The target is a bacterial (2Fe-2S)-binding protein: MEPGDELCLCFHVTRRKVENFIRVERPVRAAQLAECYGAGTGCGWCRPYLKRLFEAAERQADAELPSADQYARGRTNYVRQGRGNPPPGATPIDG

The starting binder is an antibody Fv: VH: EVQLVQSGAEVKKPGSSVKVSCKASGGYFIFWFSSWVRQAPGQGLEWMGVIFDNSDDVDYAQKFQGRVTITADESTSTAYMELSSLRSEDTAVYYCARRDYTGWDPYTYYWGQGTLVTVSS VL: NFMLTQPHSVSESPGKTVTISCTRSSGKINGLNLQWYQQRPGSAPTTVIYRGSYPASGVPDRFSGSIDSSSNSASLTISGLKTEDEADYYCQSREFRKKVYVFGGGTKLTVL

In silico complex, binder last:
Amino acid sequence: MEPGDELCLCFHVTRRKVENFIRVERPVRAAQLAECYGAGTGCGWCRPYLKRLFEAAERQADAELPSADQYARGRTNYVRQGRGNPPPGATPIDG
Amino acid sequence: EVQLVQSGAEVKKPGSSVKVSCKASGGYFIFWFSSWVRQAPGQGLEWMGVIFDNSDDVDYAQKFQGRVTITADESTSTAYMELSSLRSEDTAVYYCARRDYTGWDPYTYYWGQGTLVTVSS
Amino acid sequence: NFMLTQPHSVSESPGKTVTISCTRSSGKINGLNLQWYQQRPGSAPTTVIYRGSYPASGVPDRFSGSIDSSSNSASLTISGLKTEDEADYYCQSREFRKKVYVFGGGTKLTVL
């Protein structure tokens, strides 16, 4: 996943926006990433990956994230299993 | 649209407790993210605390630490704020505020109508 | 911890421009976590500006916000004043690591 790729497909929040938020705002809980344009509060798919970025930043390490294609396919499967509901305006699960 | 409806006004004696509810209806959400703010008559806004994601993840203002408890019930979409050991200085309108995730503006908070709590002997 | 200082009151005539200041007492002001709220008498507050300069949904473009690093302050500017703009205005900021959410003291805007 590149910095310009969307990590939260529900609210269109890029990896770069999340990493910049962590660097500037210095959150102390992963849940506080919700203040970064609502990240993690849509369908819920991105929550484990937001936690990965948060924890990697605490270690000053890079987080390993899937490619954008793998990520989107994973989200489609997650939503089809009934595990989350994308809000209006979210990226479609078949797109 | 998100609507926040708070419980009705209360009159309390010093030393007692009050529990204010804030029920969300309309809109779309998966997580709890609710702030509690109060306003004494003729005074400004004062932050009390915020609940994140679940009932175990709460930050309290230091002034209220030990007297305030903020909780949420996901099954009813309701947040609660309980203030104990009430004093006359706690007379205020108590507001809940929550984020709206249904629009293009995820930083816009919706506010409840307020709950007047009057503490008098 | 820090304080946000606002003028107690400001007034101006309809059609004119007013600016309300918000000065941070310690630590550098950060526009990324600075909001402005409007509160009309008897009503709950509403968001008018978030992240220092972004208008909230439905807020007229005559409302604008800015940050001045040299004076460590934020400003809410309202141009083309209308009588409906008469309200109390609060700035608000936070620091996650200090677990503090701070409101300014509020500014009463009178439109004469």
């Amino acid at each position: 996943m590149e910095p310009g790729d969307e990590l939260c497909l529900c609210f269109h929040v890029t990896r770069r926006k999340v990493e910049n938020f962590i660097r500037v705002e210095r959150p102390v809980r992963a849940a506080q990433l919700a203040e970064c344009y609502g990240a993690g509060t849509g369908c819920g798919w991105c929550r484990p990956y937001l936690k990965r970025l948060f924890e990697a930043a605490e270690r000053q390490a890079d987080a390993e994230l899937p490619s954008a294609d793998q990520y989107a396919r994973g989200r489609t499967n997650y939503v089809r299993q009934g595990r989350g509901n994308p809000p209006p305006g979210a990226t479609p699960i078949d797109g | 649209e998100v609507q926040l409806v708070q419980s009705g006004a209360e009159v309390k004696k010093p030393g007692s407790s009050v529990k204010v509810s804030c029920k969300a209806s309309g809109g779309y959400f998966i997580f709890w993210f609710s702030s509690w703010v109060r306003q004494a008559p003729g005074q400004g806004l004062e932050w009390m605390g915020v609940i994140f994601d679940n009932s175990d993840d709460v930050d309290y203002a230091q002034k209220f630490q030990g007297r305030v408890t903020i909780t949420a019930d996901e099954s009813t979409s309701t947040a609660y704020m309980e203030l104990s050991s009430l004093r006359s200085e706690d007379t205020a309108v108590y507001y809940c505020a929550r984020r709206d995730y249904t629009g293009w503006d995820p930083y816009t908070y919706y506010w409840g109508q307020g709950t007047l709590v009057t503490v008098s002997s | 911890n820090f304080m946000l200082t606002q003028p107690h009151s400001v007034s101006e005539s309809p059609g004119k421009t007013v600016t309300i200041s918000c000065t941070r007492s310690s630590g550098k002001i950060n526009g990324l976590n600075l909001q402005w709220y409007q509160q009309r008498p008897g009503s709950a507050p509403t968001t008018v500006i978030y992240r220092g300069s972004y208008p909230a949904s439905g807020v007229p473009d005559r409302f604008s916000g800015s940050i001045d690093s040299s004076s460590n302050s934020a400003s809410l500017t309202i141009s083309g004043l209308k009588t409906e703009d008469e309200a109390d205005y609060y700035c608000q900021s936070r620091e996650f690591r200090k677990k503090v959410y701070v409101f300014g003291g509020g500014t009463k805007l009178t439109v004469l």

Numbering runs sequentially along each chain, without an antibody scheme. Binder residues are labelled heavy or light, and all others belong to the target.

The site has a charged face, where the light chain meets Glu25, Arg26 and Glu35, and heavy CDR2 meets Arg29. Heavy CDR3 lies against Phe11 and Tyr37, while heavy CDR1 reaches Gly42 and Pro87. All structures and outcomes here are predictions from a structural model, plausible but unverified by experiment.

## Mutant 1: heavy 99, light 96

Heavy arginine 99 goes to leucine, and light phenylalanine 96 to isoleucine. The arginine hydrogen-bonds to the Ala34 backbone, and the phenylalanine lies among Phe21, Glu25, Arg26, Pro27, Gln32 and Glu35.

The predicted effect on binding is a large reduction, so the starting design remains the reference, the best so far on which each mutant is built. No reliable pose emerges. Losing a positive charge near Glu35 may be costly, or the β-branched isoleucine may fit badly.

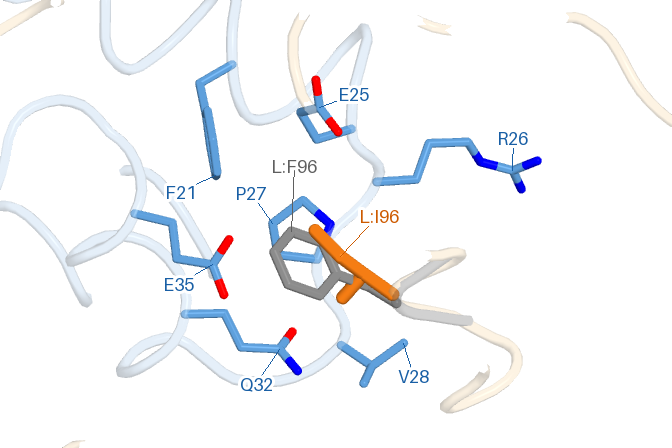
Light phenylalanine 96 to isoleucine, overlaid on the earlier pose near Phe21, Pro27 and Gln32, with the old side chain gray, the new one orange and target residues blue. The close-ups each come from a single predicted structure, whose polar contacts are dashed; some don't hold up in repeat predictions, and the text doesn't count them.

## Mutant 2: heavy 52 and 58

Heavy phenylalanine 52, which rests on Ala31 and Gln32, goes to tyrosine. Heavy valine 58, which grazes Arg29, goes to threonine.

The modelled binder becomes neither tighter nor weaker, and the reference stands. The tyrosine adds contact with Arg29 and a hydrogen bond to Gln32, and the threonine's backbone bonds to Arg29, but heavy Phe33 leaves Glu35. The new bonds may only repay the cost of displacing water.

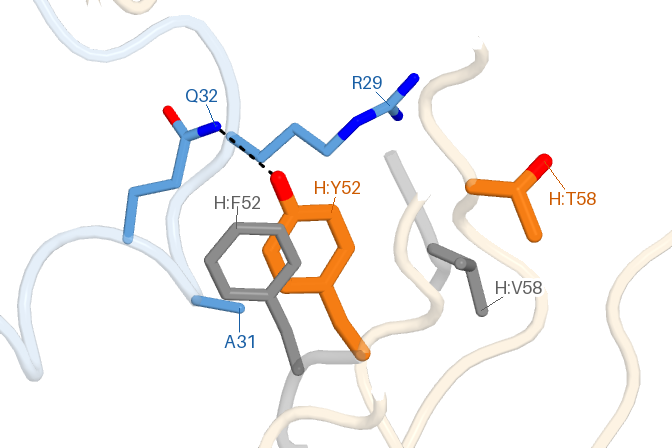
Heavy phenylalanine 52 to tyrosine and valine 58 to threonine, with Arg29, Ala31 and Gln32.

## Mutant 3: heavy 57

Heavy aspartate 57, salt-bridged to Arg29, goes to glutamate.

Predicted affinity is maintained, and the mutation is not kept. The bridge survives, probably because arginine is flexible enough to accommodate a longer acid. Elsewhere, heavy CDR1 loses contacts with Gly42 and Pro87, and light Tyr101 loses its bond to Glu35.

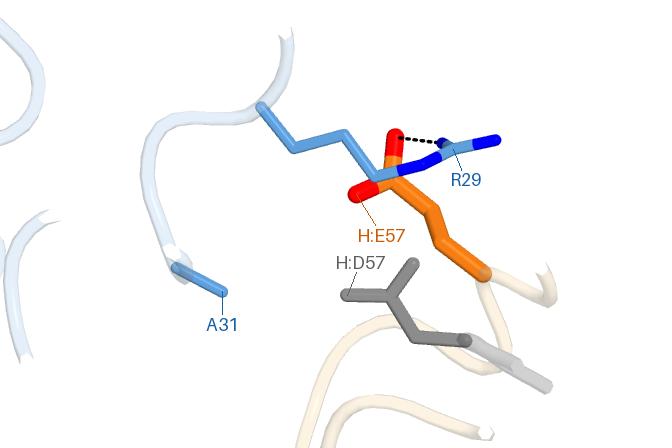
Heavy aspartate 57 to glutamate, beside Arg29 and Ala31.

## Mutant 4: heavy 28 and 59, light 30

Heavy tyrosine 28 goes to tryptophan, heavy aspartate 59 to leucine, and light asparagine 30 to histidine. The tyrosine touches Pro87, the aspartate pairs with Arg29, and the asparagine brushes Val24 and Glu25.

Together they hurt computed binding and are discarded. The pose is uncertain. Leucine cannot replace the salt bridge to Arg29, which is one possible cause.

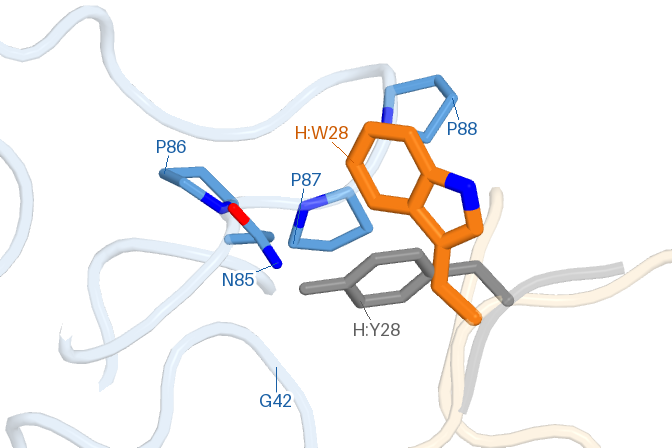
Heavy tyrosine 28 to tryptophan, overlaid on the earlier pose near Gly42 and Asn85 through Pro88.

## Mutant 5: heavy 55 and 99, light 96

Heavy serine 55, which has no stable contact, goes to tryptophan. Heavy arginine 99, bonded to Ala34, goes to lysine, and light phenylalanine 96, on the Phe21 and Pro27 patch, goes to leucine.

This one is a keeper, predicted to bind better, and becomes the reference. The tryptophan covers Ala30, Ala31, Arg47 and Leu50, and the lysine forms a salt bridge with Glu35. The leucine retains Phe21, Pro27 and Gln32, bonding to the last through its backbone. Extra buried surface and a new charge pair could both contribute, though no single mutation can be credited.

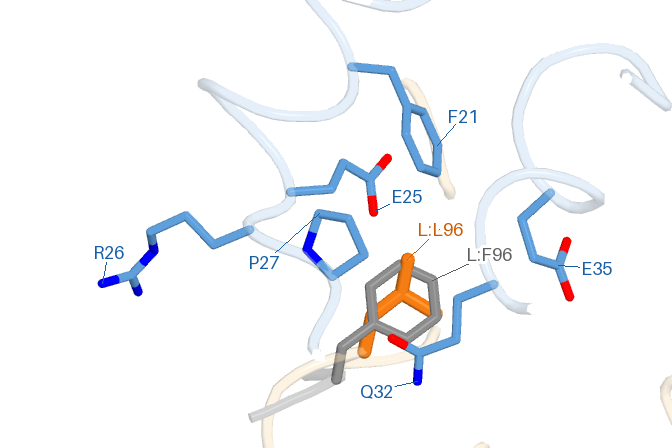
Light phenylalanine 96 to leucine, among Phe21, Pro27 and Gln32.

## Mutant 6: heavy 102, light 51

Heavy threonine 102, which touches Phe11 and Pro87, goes to alanine. Light arginine 51, which lies against Tyr37 and hydrogen-bonds to it, goes to glutamine.

The expected effect is a reduction in binding, so neither is kept. Alanine makes no lasting contact and glutamine scarcely reaches Tyr37, suggesting that the replacements are too short.

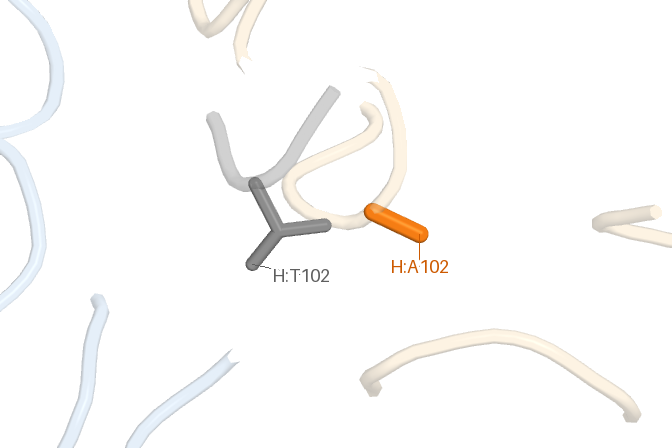
Heavy threonine 102 to alanine, with the old binder overlaid on the new pose and no target residue close enough to draw.

## Mutant 7: light 97 and 99

Light arginine 97 goes to tryptophan, and light lysine 99 to tyrosine. Both old residues touch Val28 and sit near like charges, the arginine against Arg26 and the lysine close to Arg29.

With these mutations, the modelled binder becomes far weaker, and the reference holds. There is no dependable pose to explain why. Any relief of repulsion may be outweighed by the difficulty of fitting bulky rings here.

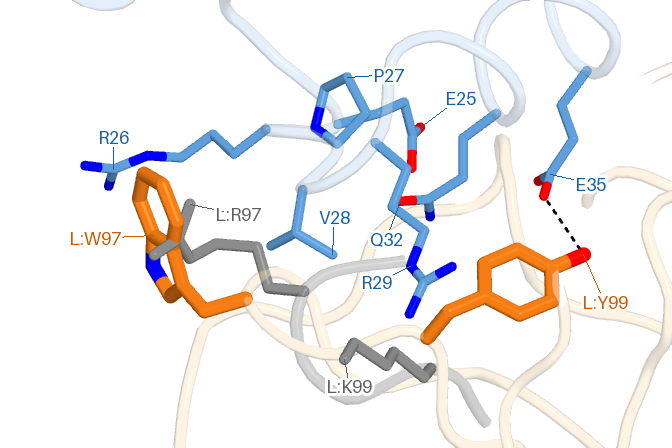
Light arginine 97 to tryptophan and lysine 99 to tyrosine, near Arg26, Val28 and Arg29.

## Mutant 8: heavy 101

Heavy tyrosine 101 goes to phenylalanine. The tyrosine sits against Phe11, Tyr37 and Gly38 and hydrogen-bonds to the Ala34 backbone.

Computed affinity holds about level, and the reference is unchanged. Phenylalanine keeps the packing without the bond, so the ring appears to matter more than the hydroxyl.

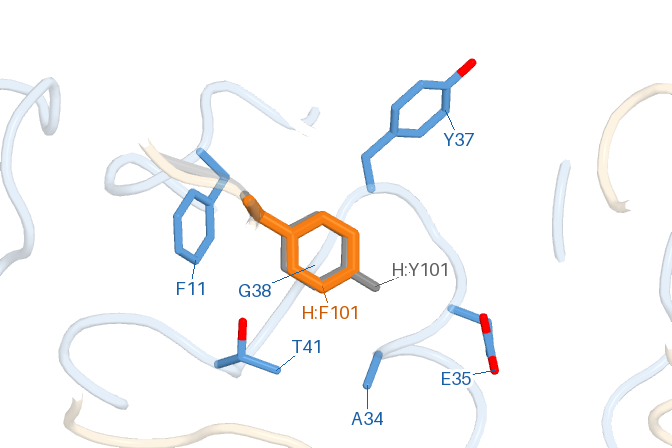
Heavy tyrosine 101 to phenylalanine, with Phe11, Ala34, Tyr37 and Gly38.

## Mutant 9: heavy 28 and 55

Heavy tyrosine 28, now lying along Pro86 to Pro88 and bonded to the Asn85 backbone, goes to threonine. Heavy tryptophan 55, on Ala30, Ala31, Arg47 and Leu50, goes to phenylalanine.

The pair neither helps nor hurts predicted binding and is left behind. Threonine disengages, phenylalanine misses Leu50, and some neighbouring contacts go. Heavy Asn54 gains bonds to the Ala31 and Ala39 backbones, which may compensate.

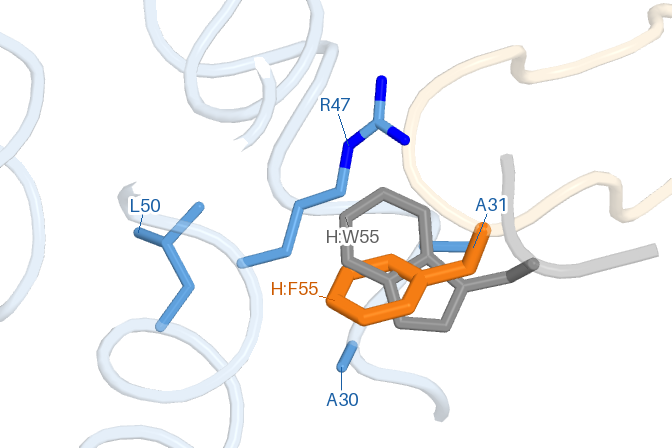
Heavy tryptophan 55 to phenylalanine, with Ala30, Ala31, Arg47 and Leu50.

## Mutant 10: heavy 28 and 102

Heavy tyrosine 28, on Asn85 and the prolines, goes to leucine. So does heavy threonine 102, which touches Phe11 and Pro87.

This mutant is dropped, as it is predicted to bind worse. Both leucines reach only Pro88, and heavy Ile30 and heavy Phe31 lose contacts. Hydrophobicity alone seems insufficient here, perhaps because shape sets how the loops sit.

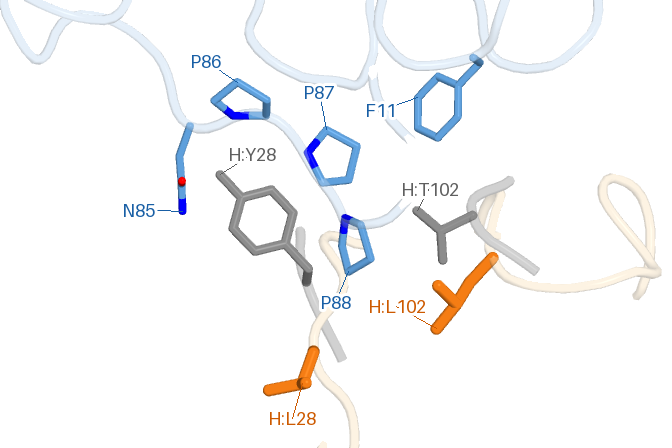
Heavy tyrosine 28 and threonine 102 to leucine, with Phe11 and Asn85 through Pro88.

## Mutant 11: heavy 31 and 33

Heavy phenylalanine 31, which covers Thr41 through Gly44 and Arg47, goes to asparagine. Heavy phenylalanine 33, on Ala34 and Glu35, goes to isoleucine.

The computed effect is an improvement in binding, making this the reference. Asparagine touches Thr41 and hydrogen-bonds to the Gly42 backbone, isoleucine keeps Ala34, and light Leu96 gains Glu25. A glycine-rich loop exposes its backbone and may prefer a small polar partner, although the two mutations are not tested separately.

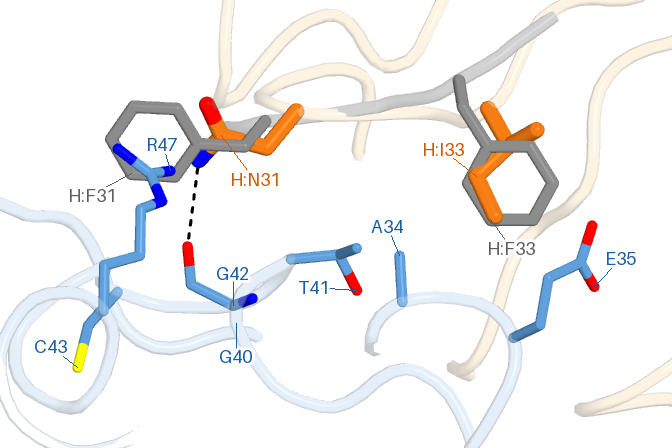
Heavy phenylalanine 31 to asparagine and phenylalanine 33 to isoleucine, with Ala34, Glu35, Thr41 and Gly42.

## Mutant 12: heavy 31 and 57

Heavy asparagine 31, bonded to Gly42, goes to valine. Heavy aspartate 57, which touches Ala31 and pairs with Arg29, goes to leucine.

The binder becomes much weaker in the model, and both are rejected. Valine loses hold of the target, while leucine still touches Arg29 and Ala31 but forms no salt bridge. Nonpolar contact probably cannot replace these polar interactions.

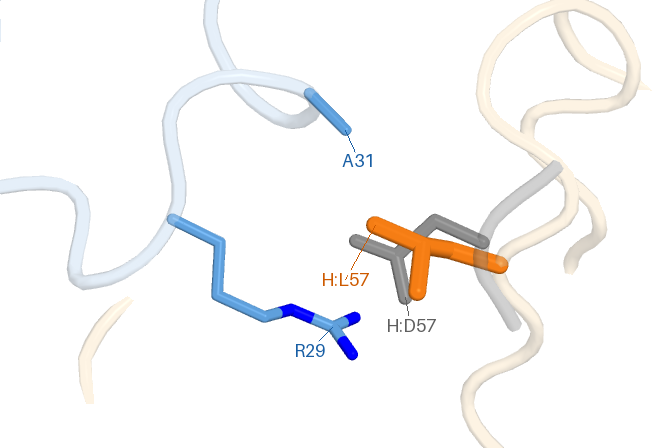
Heavy aspartate 57 to leucine, beside Arg29 and Ala31.

## Mutant 13: light 94

Light arginine 94, salt-bridged to both Glu25 and Glu35, goes to serine.

Predicted affinity decreases, so the arginine stays. Serine reaches neither acid, and nearby light CDR3 contacts loosen, although light Asn30 gains a bond to Glu25. This single mutation argues for a long, positive side chain between the glutamates.

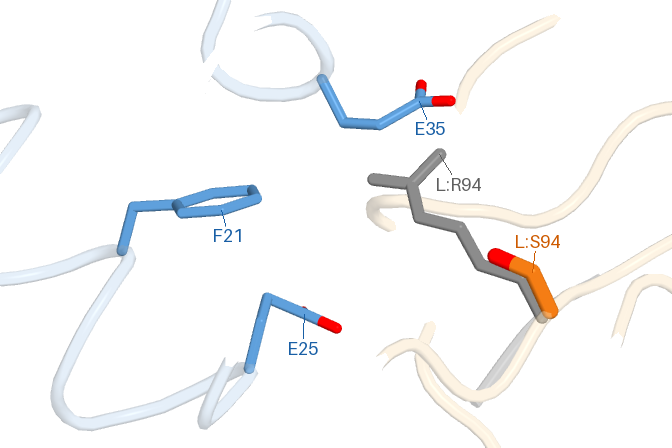
Light arginine 94 to serine, with Phe21, Glu25 and Glu35.

## Mutant 14: heavy 101 and 104

Heavy tyrosine 101, on Phe11, Tyr37 and Gly38 and bonded to Ala34, again goes to phenylalanine. Heavy tryptophan 104, which initially touches His12 but by now has no stable partner, goes to aspartate.

The combination helps modelled binding and becomes the reference. Phenylalanine keeps the ring's packing and, along with heavy Asn54, gains Thr41. The aspartate stays off the target. Since the phenylalanine alone is neutral in an earlier background, the aspartate may contribute, but the contacts do not show how.

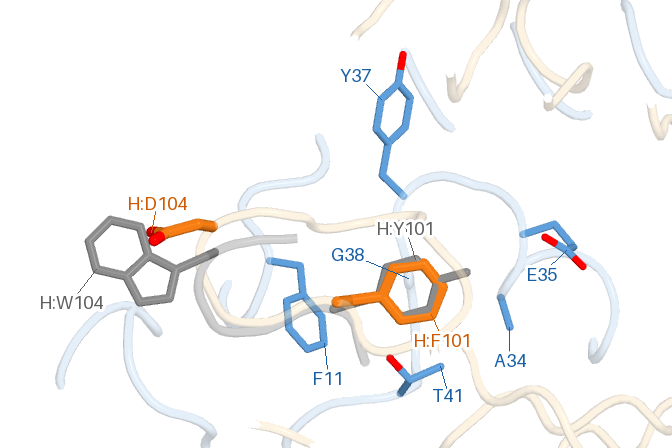
Heavy tyrosine 101 to phenylalanine and tryptophan 104 to aspartate, with Phe11, Tyr37, Gly38 and Thr41.

## Mutant 15: heavy 33 and 59

Heavy isoleucine 33, against Ala34 and Glu35, goes to tryptophan. Heavy aspartate 59, paired with Arg29, goes to glutamate.

This one is dropped, with far worse predicted binding and no trustworthy pose. Charge is preserved, so size is the likelier problem: tryptophan may crowd the target helix, or the longer acid may sit poorly.

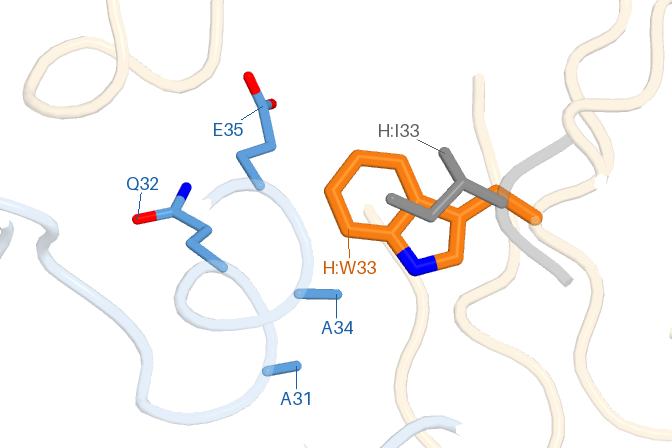
Heavy isoleucine 33 to tryptophan, with Ala31, Gln32, Ala34 and Glu35.

## Mutant 16: heavy 54

Heavy asparagine 54 goes to alanine. The asparagine touches Thr41 and Arg47, hydrogen-bonds to the Gly40 backbone, and bonds to Arg47 through its own backbone.

The predicted effect on binding is an improvement, and the mutation is kept. Alanine retains only Thr41, but heavy Tyr107 gains bonds to the Glu35 and Tyr37 backbones. The smaller residue may let the heavy chain settle better, or spare the cost of burying an amide.

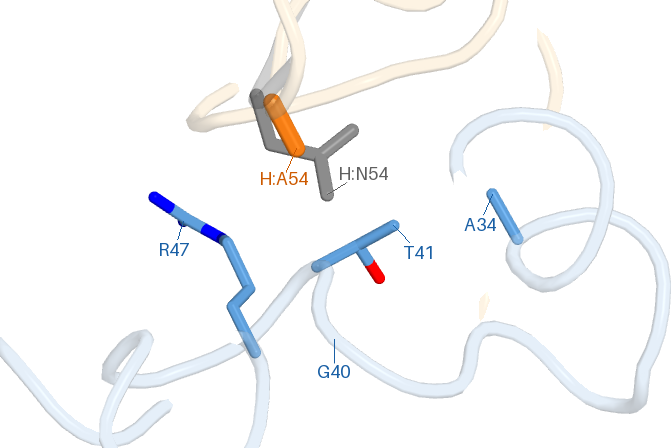
Heavy asparagine 54 to alanine, with Ala34, Gly40, Thr41 and Arg47.

## What the target wants

Mutant 16 is the best design overall, predicted to bind far better than the start and with a confidently modelled interface: VH: EVQLVQSGAEVKKPGSSVKVSCKASGGYFINWISSWVRQAPGQGLEWMGVIFDAWDDVDYAQKFQGRVTITADESTSTAYMELSSLRSEDTAVYYCARKDFTGDDPYTYYWGQGTLVTVSS VL: NFMLTQPHSVSESPGKTVTISCTRSSGKINGLNLQWYQQRPGSAPTTVIYRGSYPASGVPDRFSGSIDSSSNSASLTISGLKTEDEADYYCQSRELRKKVYVFGGGTKLTVL

It carries heavy Asn31, Ile33, Ala54, Trp55, Lys99, Phe101 and Asp104, together with light Leu96.

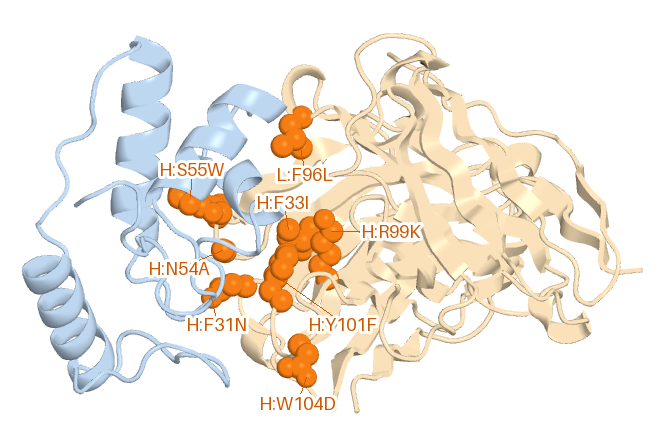
The final complex, with the target pale blue, the binder pale orange and side chains that differ from the start as orange spheres.

The predictions favor matched charges across the polar face: light Arg94 between Glu25 and Glu35, heavy Lys99 against Glu35, and acids at heavy 57 and 59 around Arg29. Either acid serves at heavy 57.

Around these, they favor well-fitted packing. That means an aromatic ring at heavy 101 on Phe11 and Tyr37, supported by heavy Thr102 and light Arg51, another ring at heavy 55 over Ala30 and Ala31, and leucine at light 96 on Phe21 and Pro27. Modest side chains do best near Ala34 and the glycine-rich loop, with isoleucine at heavy 33, alanine at heavy 54 and a hydrogen-bonding asparagine at heavy 31.

The predictions disfavor neutral replacements for the salt-bridging residues, tryptophan at heavy 33, and aromatics at light 97 and 99. Most of these preferences come from combined mutations, so the clearest individual lessons are to keep light Arg94 and to make heavy 54 small.